The target is 4a-hydroxytetrahydrobiopterin dehydratase from Actinocrinis sp.

Target sequence: MAERAPLDHRTVEHLLGSLEGWTREGDTIRRVYQADDFPGAIHLVNVVAVLAEQARHHPDIDIRWRTLTFTLSTHDAGDKVTMADIRLAEQINDAISTQPAAR

Starting antibody Fv, numbered sequentially along each chain: VH: QVQLQQSGPELVKPGVSVKISCKASGYTLKLSRIYWVKQRPGQGLEWIGWINAHLGTLKYNEKFKGKATLTADTSSSTASMQLSSLTSEDSAVYFCARRYKGSMAYWGQGTSVTVSS VL: DIVLTQSPASLAVSLGQRATISCRASESYSPIFFIVINWYQQKPGQPPKLLIYRDPNLASGIPARFSGSGSRTDFTLTINPVEADDVATYYCQQYSYQPITFGSGTKLEIK

Modelled complex:
């Protein structure tokens, strides 16, 4: 089901139209998210960790206080974006939507 | 203003299949996730699955795998659900709904399916 | 599956009084548990109507006499004051964990 074939940049840009907050950064896709506080940021990281383990596909996660940066690409596809990255990005967006509403 | 128009009621015999359509107007289907929900007469709500036509992604409630098949056509702004091998347990009203901030904010009017022998 | 148990199953409330509807979620799969609740109103022959999204946010066009509160596994919809137009069945819904599930429903009547 999940396809690990590399996607060209045009296809990635097209798919990003349905991925709120994600941008293409070279051969990766990336989303920055600011939580309400540090415990909230850590909570989201733990939720994403479970999703990543279930998908057997993992983002790079940069944690700077309450600001998270998720970066996705597929190593065994030449460090390019694949549908595995797109599917996990959609799941990360679902996880973000489970966070408390912004104040 | 988003509107979802569903196809009309279905009266069918057991063992056949039926296809329910859900057409979006005032907004493009390709930018949103469409949910499908079942409601048996006088009973509560049960999630069937969702589809995002633009991403080509979908998810089924395990209870409905093999029963329901979700498809979507972005050019016609139409999502569809096929119900196969119908039994009396499939008699219900079926709703489509559009995602809004993790919720089902815009609902179709519902499609009644009655399976009678 | 996350089971949402609503209580009461039905209630009758005088016009102008407060109605309180409870929704309790079953156990979490995760050591860090977080449930987000939506609330819907449904009148006979109609589709559900969104009241509260990502509790406690009020949906567009919904009067402020509807409010949501709660945390972790225990959530409450409050209608205060109750008006005649509020006769309906109310459902909570979670989407934090797959499958998406709805509460058992609570019928509100005017006595």
């Amino acid at each position: 089901m999940a396809e690990r074939a590399p996607l060209d940049h045009r296809t990635v840009e097209h798919l990003l139209g349905s991925l709120e907050g994600w941008t293409r950064e070279g051969d990766t896709i990336r989303r920055v998210y600011q939580a309400d506080d540090f415990p909230g940021a850590i909570h989201l990281v733990n939720v994403v960790a479970v999703l990543a383990e279930q998908a057997r596909h993992h983002p790079d996660i940069d944690i700077r206080w309450r600001t998270l940066t998720f970066t996705l690409s597929t190593h065994d596809a030449g460090d390019k974006v694949t549908m595995a990255d797109i599917r996990l990005a959609e799941q990360i967006n679902d996880a973000i939507s489970t966070q408390p509403a912004a104040r | 203003q988003v509107q979802l128009q569903q196809s009309g009621p279905e009266l069918v015999k057991p063992g056949v299949s039926v296809k329910i359509s859900c057409k979006a107007s005032g907004y493009t289907l390709k930018l949103s996730r469409i949910y499908w929900v079942k409601q048996r007469p006088g009973q509560g709500l049960e999630w069937i699955g969702w589809i995002n036509a633009h991403l080509g992604t979908l998810k089924y409630n395990e209870k409905f795998k093999g029963k329901a098949t979700l498809t979507a056509d972005t050019s016609s702004s139409t999502a569809s659900m096929q119900l196969s091998s119908l039994t009396s347990e499939d008699s219900a009203v079926y709703f489509c709904a559009r995602r809004y901030k993790g919720s089902m904010a815009y609902w179709g009017q519902g499609t009644s399916v009655t399976v009678s022998s | 599956d996350i089971v949402l148990t609503q209580s009461p199953a039905s209630l009758a409330v005088s016009l102008g009084q407060r109605a309180t509807i409870s929704c309790r979620a079953s156990e979490s799969y995760s050591p860090i548990f977080f449930i987000v609740i939506n609330w819907y109103q449904q009148k006979p022959g109609q589709p559900p109507k969104l009241l509260i999204y990502r509790d406690p946010n009020l949906a567009s066009g919904i009067p402020a006499r509807f409010s949501g509160s709660g945390s972790r596994t225990d959530f409450t919809l409050t209608i205060n004051p109750v008006e005649a137009d509020d006769v309906a069945t109310y459902y909570c819904q979670q989407y934090s964990y797959q499958p998406i599930t709805f509460g058992s429903g609570t019928k509100l009547e005017i006595k």

All structures and binding effects here are computed predictions, not measurements.

Q: With heavy N52T and T57V, is binding tightened or loosened?

A: Loosened, the prediction says. Heavy T57 rests against target R87 and E90 and hydrogen-bonds to E90, while heavy N52 grazes target S18 and E90. Valine lacks the hydroxyl for that bond, a plausible cost, but the variant cannot be placed reliably and either mutation could be responsible.

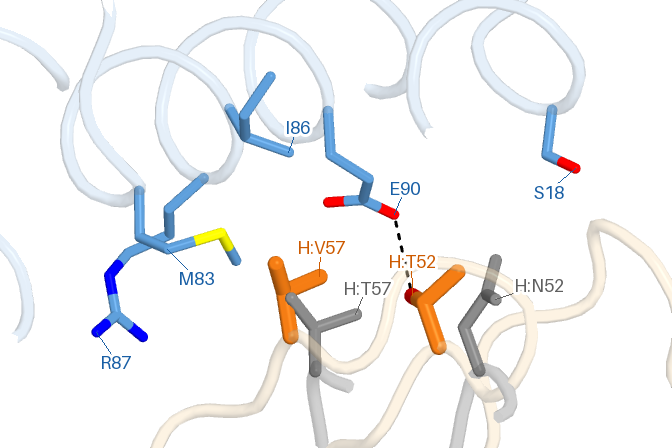
Heavy T57V and N52T near target S18, R87 and E90, with old side chains gray, new ones orange and target residues blue. In every panel, a dashed line is a polar contact in that particular model; a bond that most other predictions lack is treated as absent in the text.

Q: What does light P56R do to binding strength?

A: Predicted strength increases, making this the incumbent. Proline has no lasting contact, whereas the longer arginine reaches target A101. A neighboring loop adjusts too: light I32 trades packing against target H43 for a backbone hydrogen bond and meets V50, while light F33 picks up target V47. The benefit may be partly indirect.

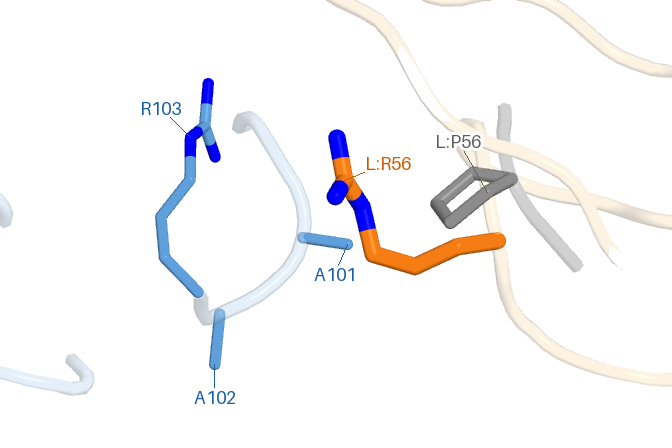
Light P56R beside target A101, A102 and R103.

Q: How does a variant with heavy R33S, heavy L55N and light V36N compare with the incumbent?

A: It is predicted to bind far more weakly. The mutations remove heavy R33's salt bridges to target E90 and D94 and turn two hydrophobic contacts polar: heavy L55 against target L15, S18, L19 and E90, and light V36 against target T98. Any could matter, and no dependable structure emerges.

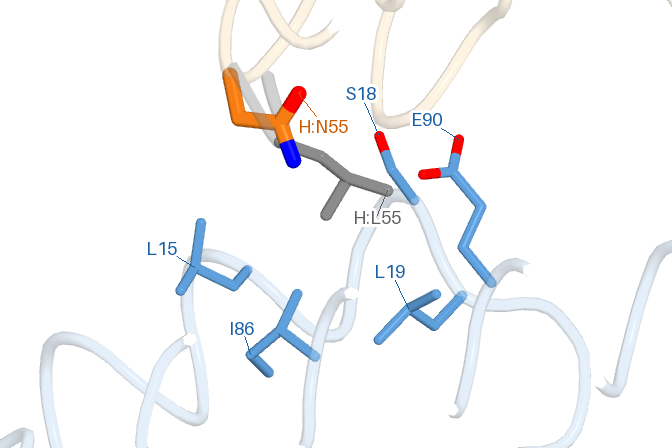
Heavy L55N, overlaid on the earlier pose, among target L15, S18, L19 and E90.

Q: If I order heavy L31G and G102Q with light D55T, should I expect better or worse binding?

A: Far worse; modelled binding drops sharply, with no clear docking position. Beforehand, heavy L31 touches target G17, heavy G102 skims target S97, and light D55 has no stable partner. Such sparse contacts explain little, though adding and removing glycines may reshape the loops.

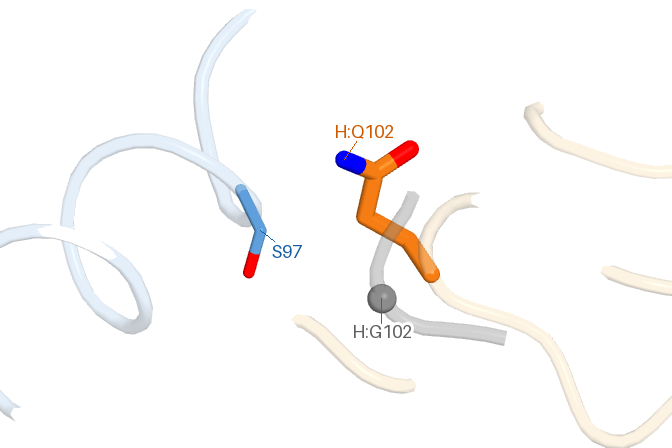
Heavy G102Q next to target S97.

Q: Do light F34L and Y95R tighten or loosen the grip?

A: They tighten it greatly in the prediction, and both are kept. Light L34 preserves phenylalanine's contacts with target H43 and P100. Light R95 lies against target T98, as tyrosine does, but adds hydrogen bonds to the backbone and side chain of target S97. Those bonds are an appealing explanation, although this round cannot divide the credit.

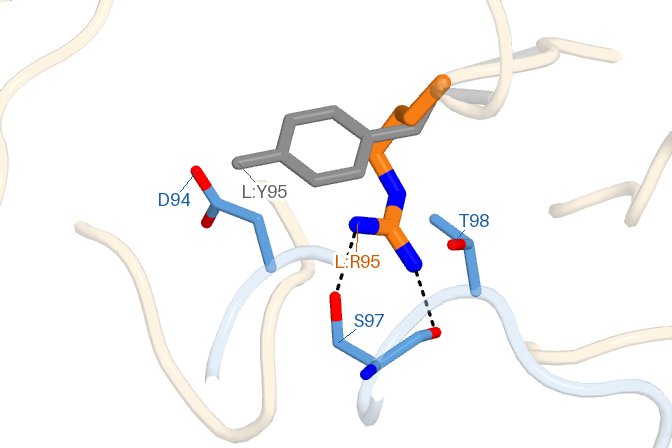
Light Y95R with target D94, S97 and T98.

Q: What is the impact of light V36T?

A: Predicted strength is essentially unaffected, so valine stays. The similarly shaped threonine retains contact with target T98 and P100 and hydrogen-bonds to the T98 backbone, while heavy R99 gains a salt bridge to target D94. Losses may offset this: light F33 leaves target V47 and V50, and light R54 loses its bond to target P100.

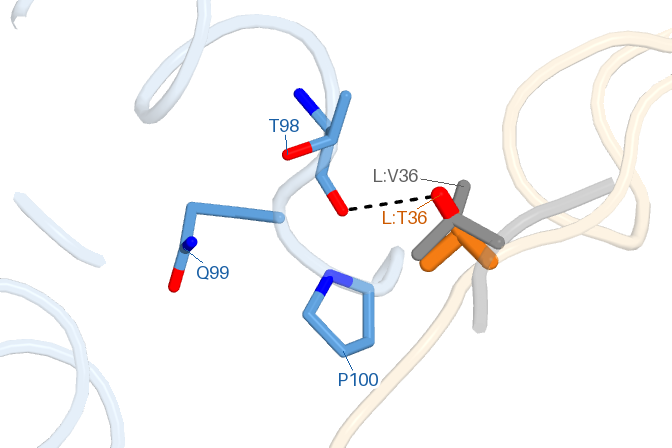
Light V36T alongside target T98, Q99 and P100.

Q: How does light I32V bind compared with the incumbent?

A: About equally, as modelled, and it is not adopted. Valine still reaches target N46, V47 and V50, although the backbone hydrogen bond to target H43 disappears. A slightly smaller hydrophobic side chain seems sufficient.

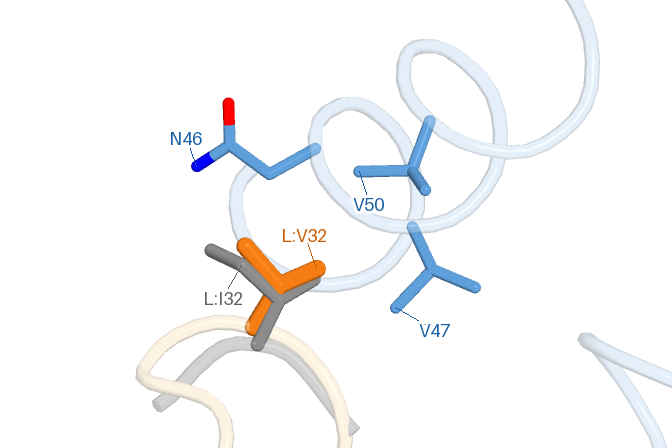
Light I32V facing target N46, V47 and V50.

Q: Would heavy K30E with light R54S and R95N be a better or worse variant to order?

A: Far worse, by prediction. In the incumbent, light R54 hydrogen-bonds to the backbone of target Q99 and P100, light R95 bonds to target S97, and heavy K30 only brushes target S18. Serine and asparagine may be too short to replace the arginines, but the variant's placement is too uncertain to tell.

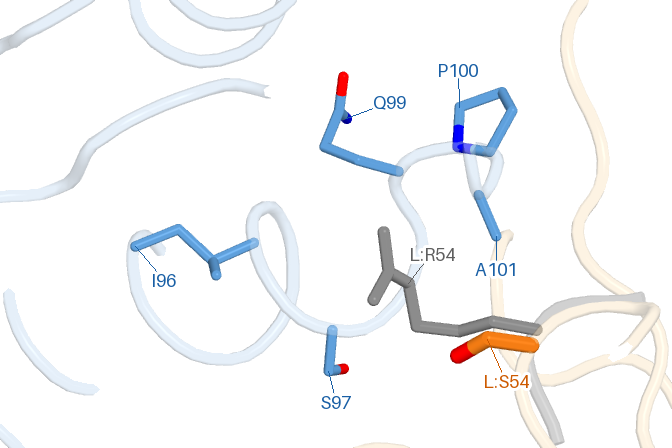
Light R54S, overlaid on the earlier pose, near target S97, Q99 and P100.

Q: With light R95E alone, is binding tightened or loosened?

A: Greatly loosened, by the look of the model. Glutamate loses the hydrogen bonds to target S97 and scarcely reaches T98, while light F33 slips off target V47 and V50. New bonds from heavy R99 to target D94 and S97 do not compensate. The site appears to favor a long hydrogen-bond donor, and nearby target D94 may repel an acid.

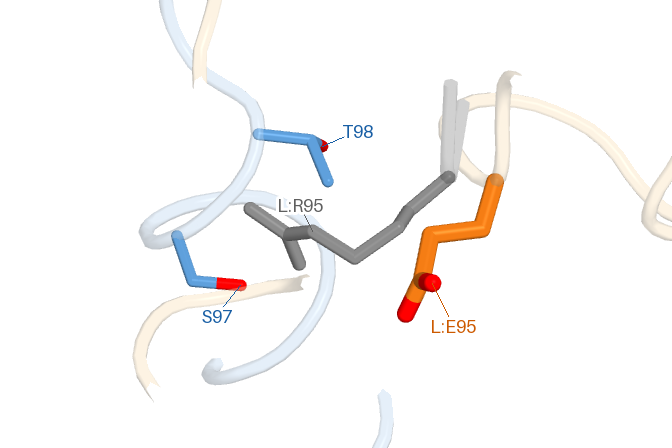
Light R95E beside target S97 and T98.

Q: How does heavy L31E affect binding strength?

A: Computed strength decreases steeply, leaving no trustworthy bound structure. Leucine lies against target G17, where the lack of a side chain exposes the backbone. A charge may be costly to bury there, though this small contact hardly explains so large an effect.

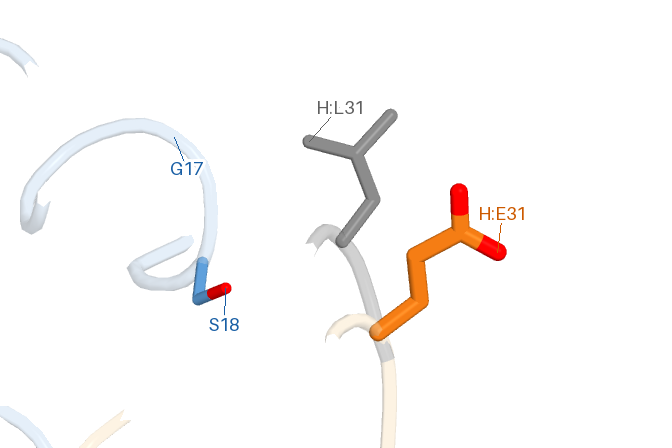
Heavy L31E near target G17 and S18.

Q: How do heavy S32G and H54I with light S30N compare with the incumbent?

A: The variant is predicted to bind more tightly, and all three carry forward. Heavy I54 keeps contact with target S18 but gives up histidine's contacts with H14 and L15, including a hydrogen bond. Heavy position 32 still grazes target S18, light position 30 remains unengaged, and heavy L31 leaves target G17. The contacts do not explain the gain.

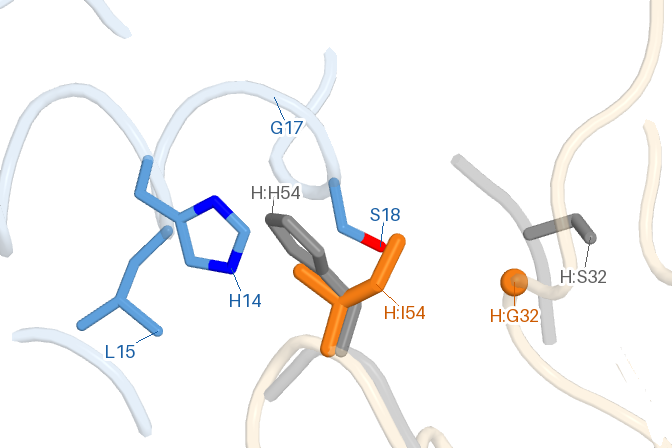
Heavy H54I and S32G with target H14, L15, G17 and S18.

Q: Should I expect better or worse from heavy Y100H with light F33I and N57I?

A: Neither; predicted binding is about the same, and the incumbent stays. Light I33 covers target V47 and V50 as phenylalanine does, suggesting that this hydrophobic patch needs no aromatic ring. Light I57 firms up a marginal contact with target A101, and neither residue at heavy position 100 steadily engages the target.

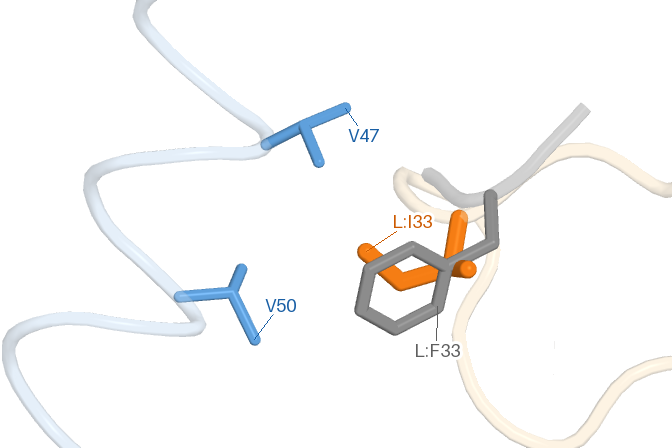
Light F33I against target V47 and V50.

Q: Does heavy R33S with light R54K and S96P tighten or loosen binding?

A: It loosens modelled binding considerably, and the antibody shifts. Heavy S33 cannot reproduce arginine's salt bridges to target E90 and D94. Light K54 bonds to the target backbone at S97 and Q99 rather than Q99 and P100, and light P96 settles onto target T98. Both rounds containing R33S fare badly, which implicates the salt bridges without isolating them.

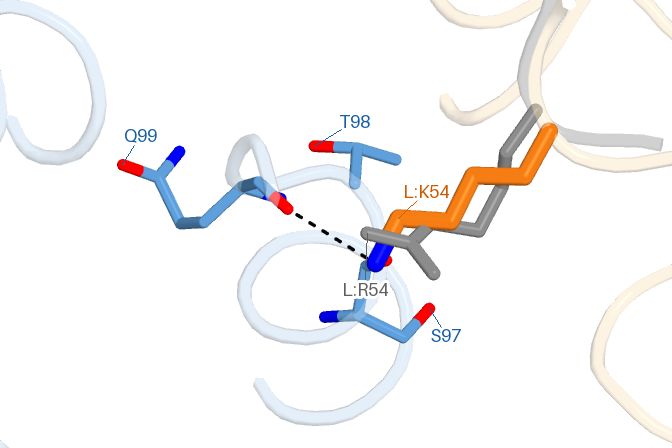
Light R54K near target S97, T98 and Q99, with the old binder overlaid on the new pose.

Q: What happens to binding strength with heavy W50E?

A: It decreases in the prediction. Tryptophan leans on target E90, while glutamate finds no steady partner, and heavy L55 moves from target S18 and L19 toward I86. Replacing a broad ring with a negative charge beside another acid probably hurts.

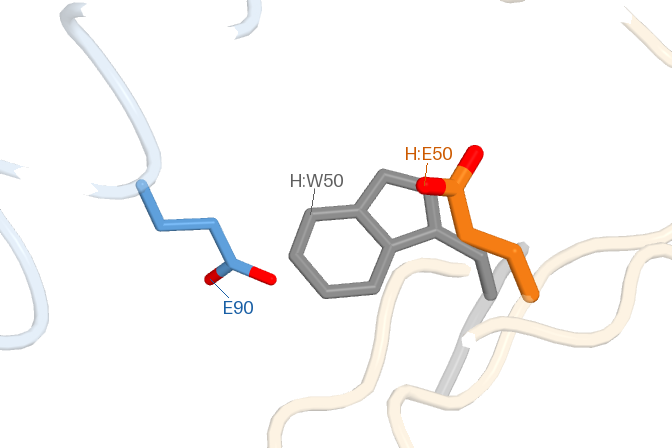
Heavy W50E next to target E90.

Q: How does a variant with light L34P and R95S bind relative to the incumbent?

A: More weakly, according to the model. Proline keeps the contacts with target H43 and P100, but serine loses the bonds to target S97 and most of the contact with T98. Light I32 also leaves target N46 and V47. Losing arginine is a likely cause, though proline could distort its loop.

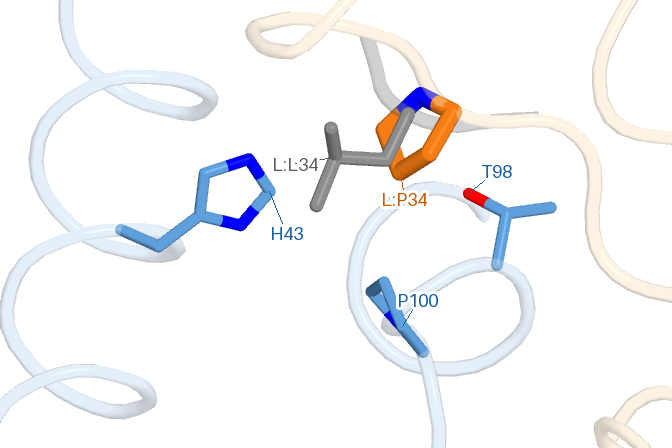
Light L34P among target H43, T98 and P100.

Q: Would ordering heavy L55E with R99E get me a better or worse binder?

A: A far worse one is predicted, with no convincing bound arrangement. One glutamate replaces the leucine nestled by target L15, L19 and E90; the other replaces an arginine that now forms a salt bridge with target D94. Both could face charge repulsion.

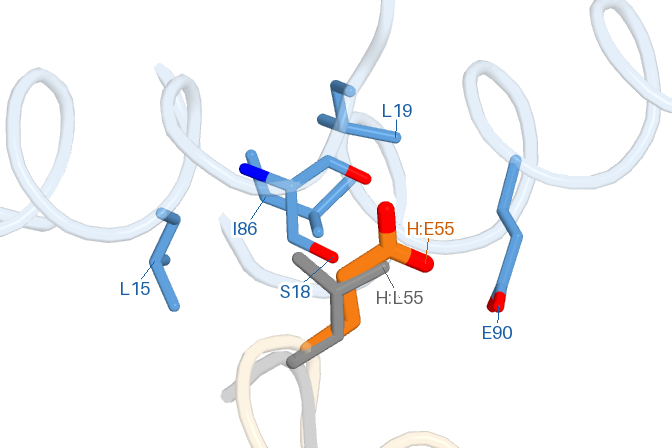
Heavy L55E, overlaid on the earlier pose, near target L15, L19 and E90.

The best design comes from round 11 and is predicted to bind far better than the start. It carries heavy S32G and H54I, plus light S30N, F34L, P56R and Y95R.

Final sequence: VH: QVQLQQSGPELVKPGVSVKISCKASGYTLKLGRIYWVKQRPGQGLEWIGWINAILGTLKYNEKFKGKATLTADTSSSTASMQLSSLTSEDSAVYFCARRYKGSMAYWGQGTSVTVSS VL: DIVLTQSPASLAVSLGQRATISCRASESYNPIFLIVINWYQQKPGQPPKLLIYRDRNLASGIPARFSGSGSRTDFTLTINPVEADDVATYYCQQRSYQPITFGSGTKLEIK

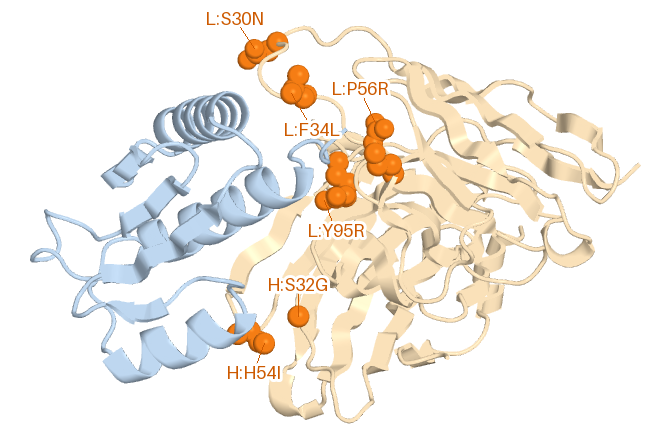
The final complex, with the target pale blue, the binder pale orange and side chains changed from the start as orange spheres.

The predictions favor positive charge opposite target E90 and D94, supplied by heavy R33 and R99. Around it, they favor a broad ring at heavy 50, a hydrophobic side chain at heavy 55 for target L15 and L19, and hydrogen-bonding groups at heavy 52 and 57 for target S18 and E90. Much of this rests on combined mutations.

On the light chain, they favor long hydrogen-bond donors, R95 for target S97 and R54 for the backbone of target Q99 and P100. Arginine also beats proline at light 56, despite ending up near the like charge of target R103. Hydrophobic side chains at light 32, 33, 34 and 36 cover target H43, V47, V50, T98 and P100, with room for conservative swaps.

The changes to avoid, on these predictions, are shortening the bonding arginines and introducing acids, most clearly at heavy 31, heavy 50 and light 95, where a single glutamate is enough to weaken modelled binding.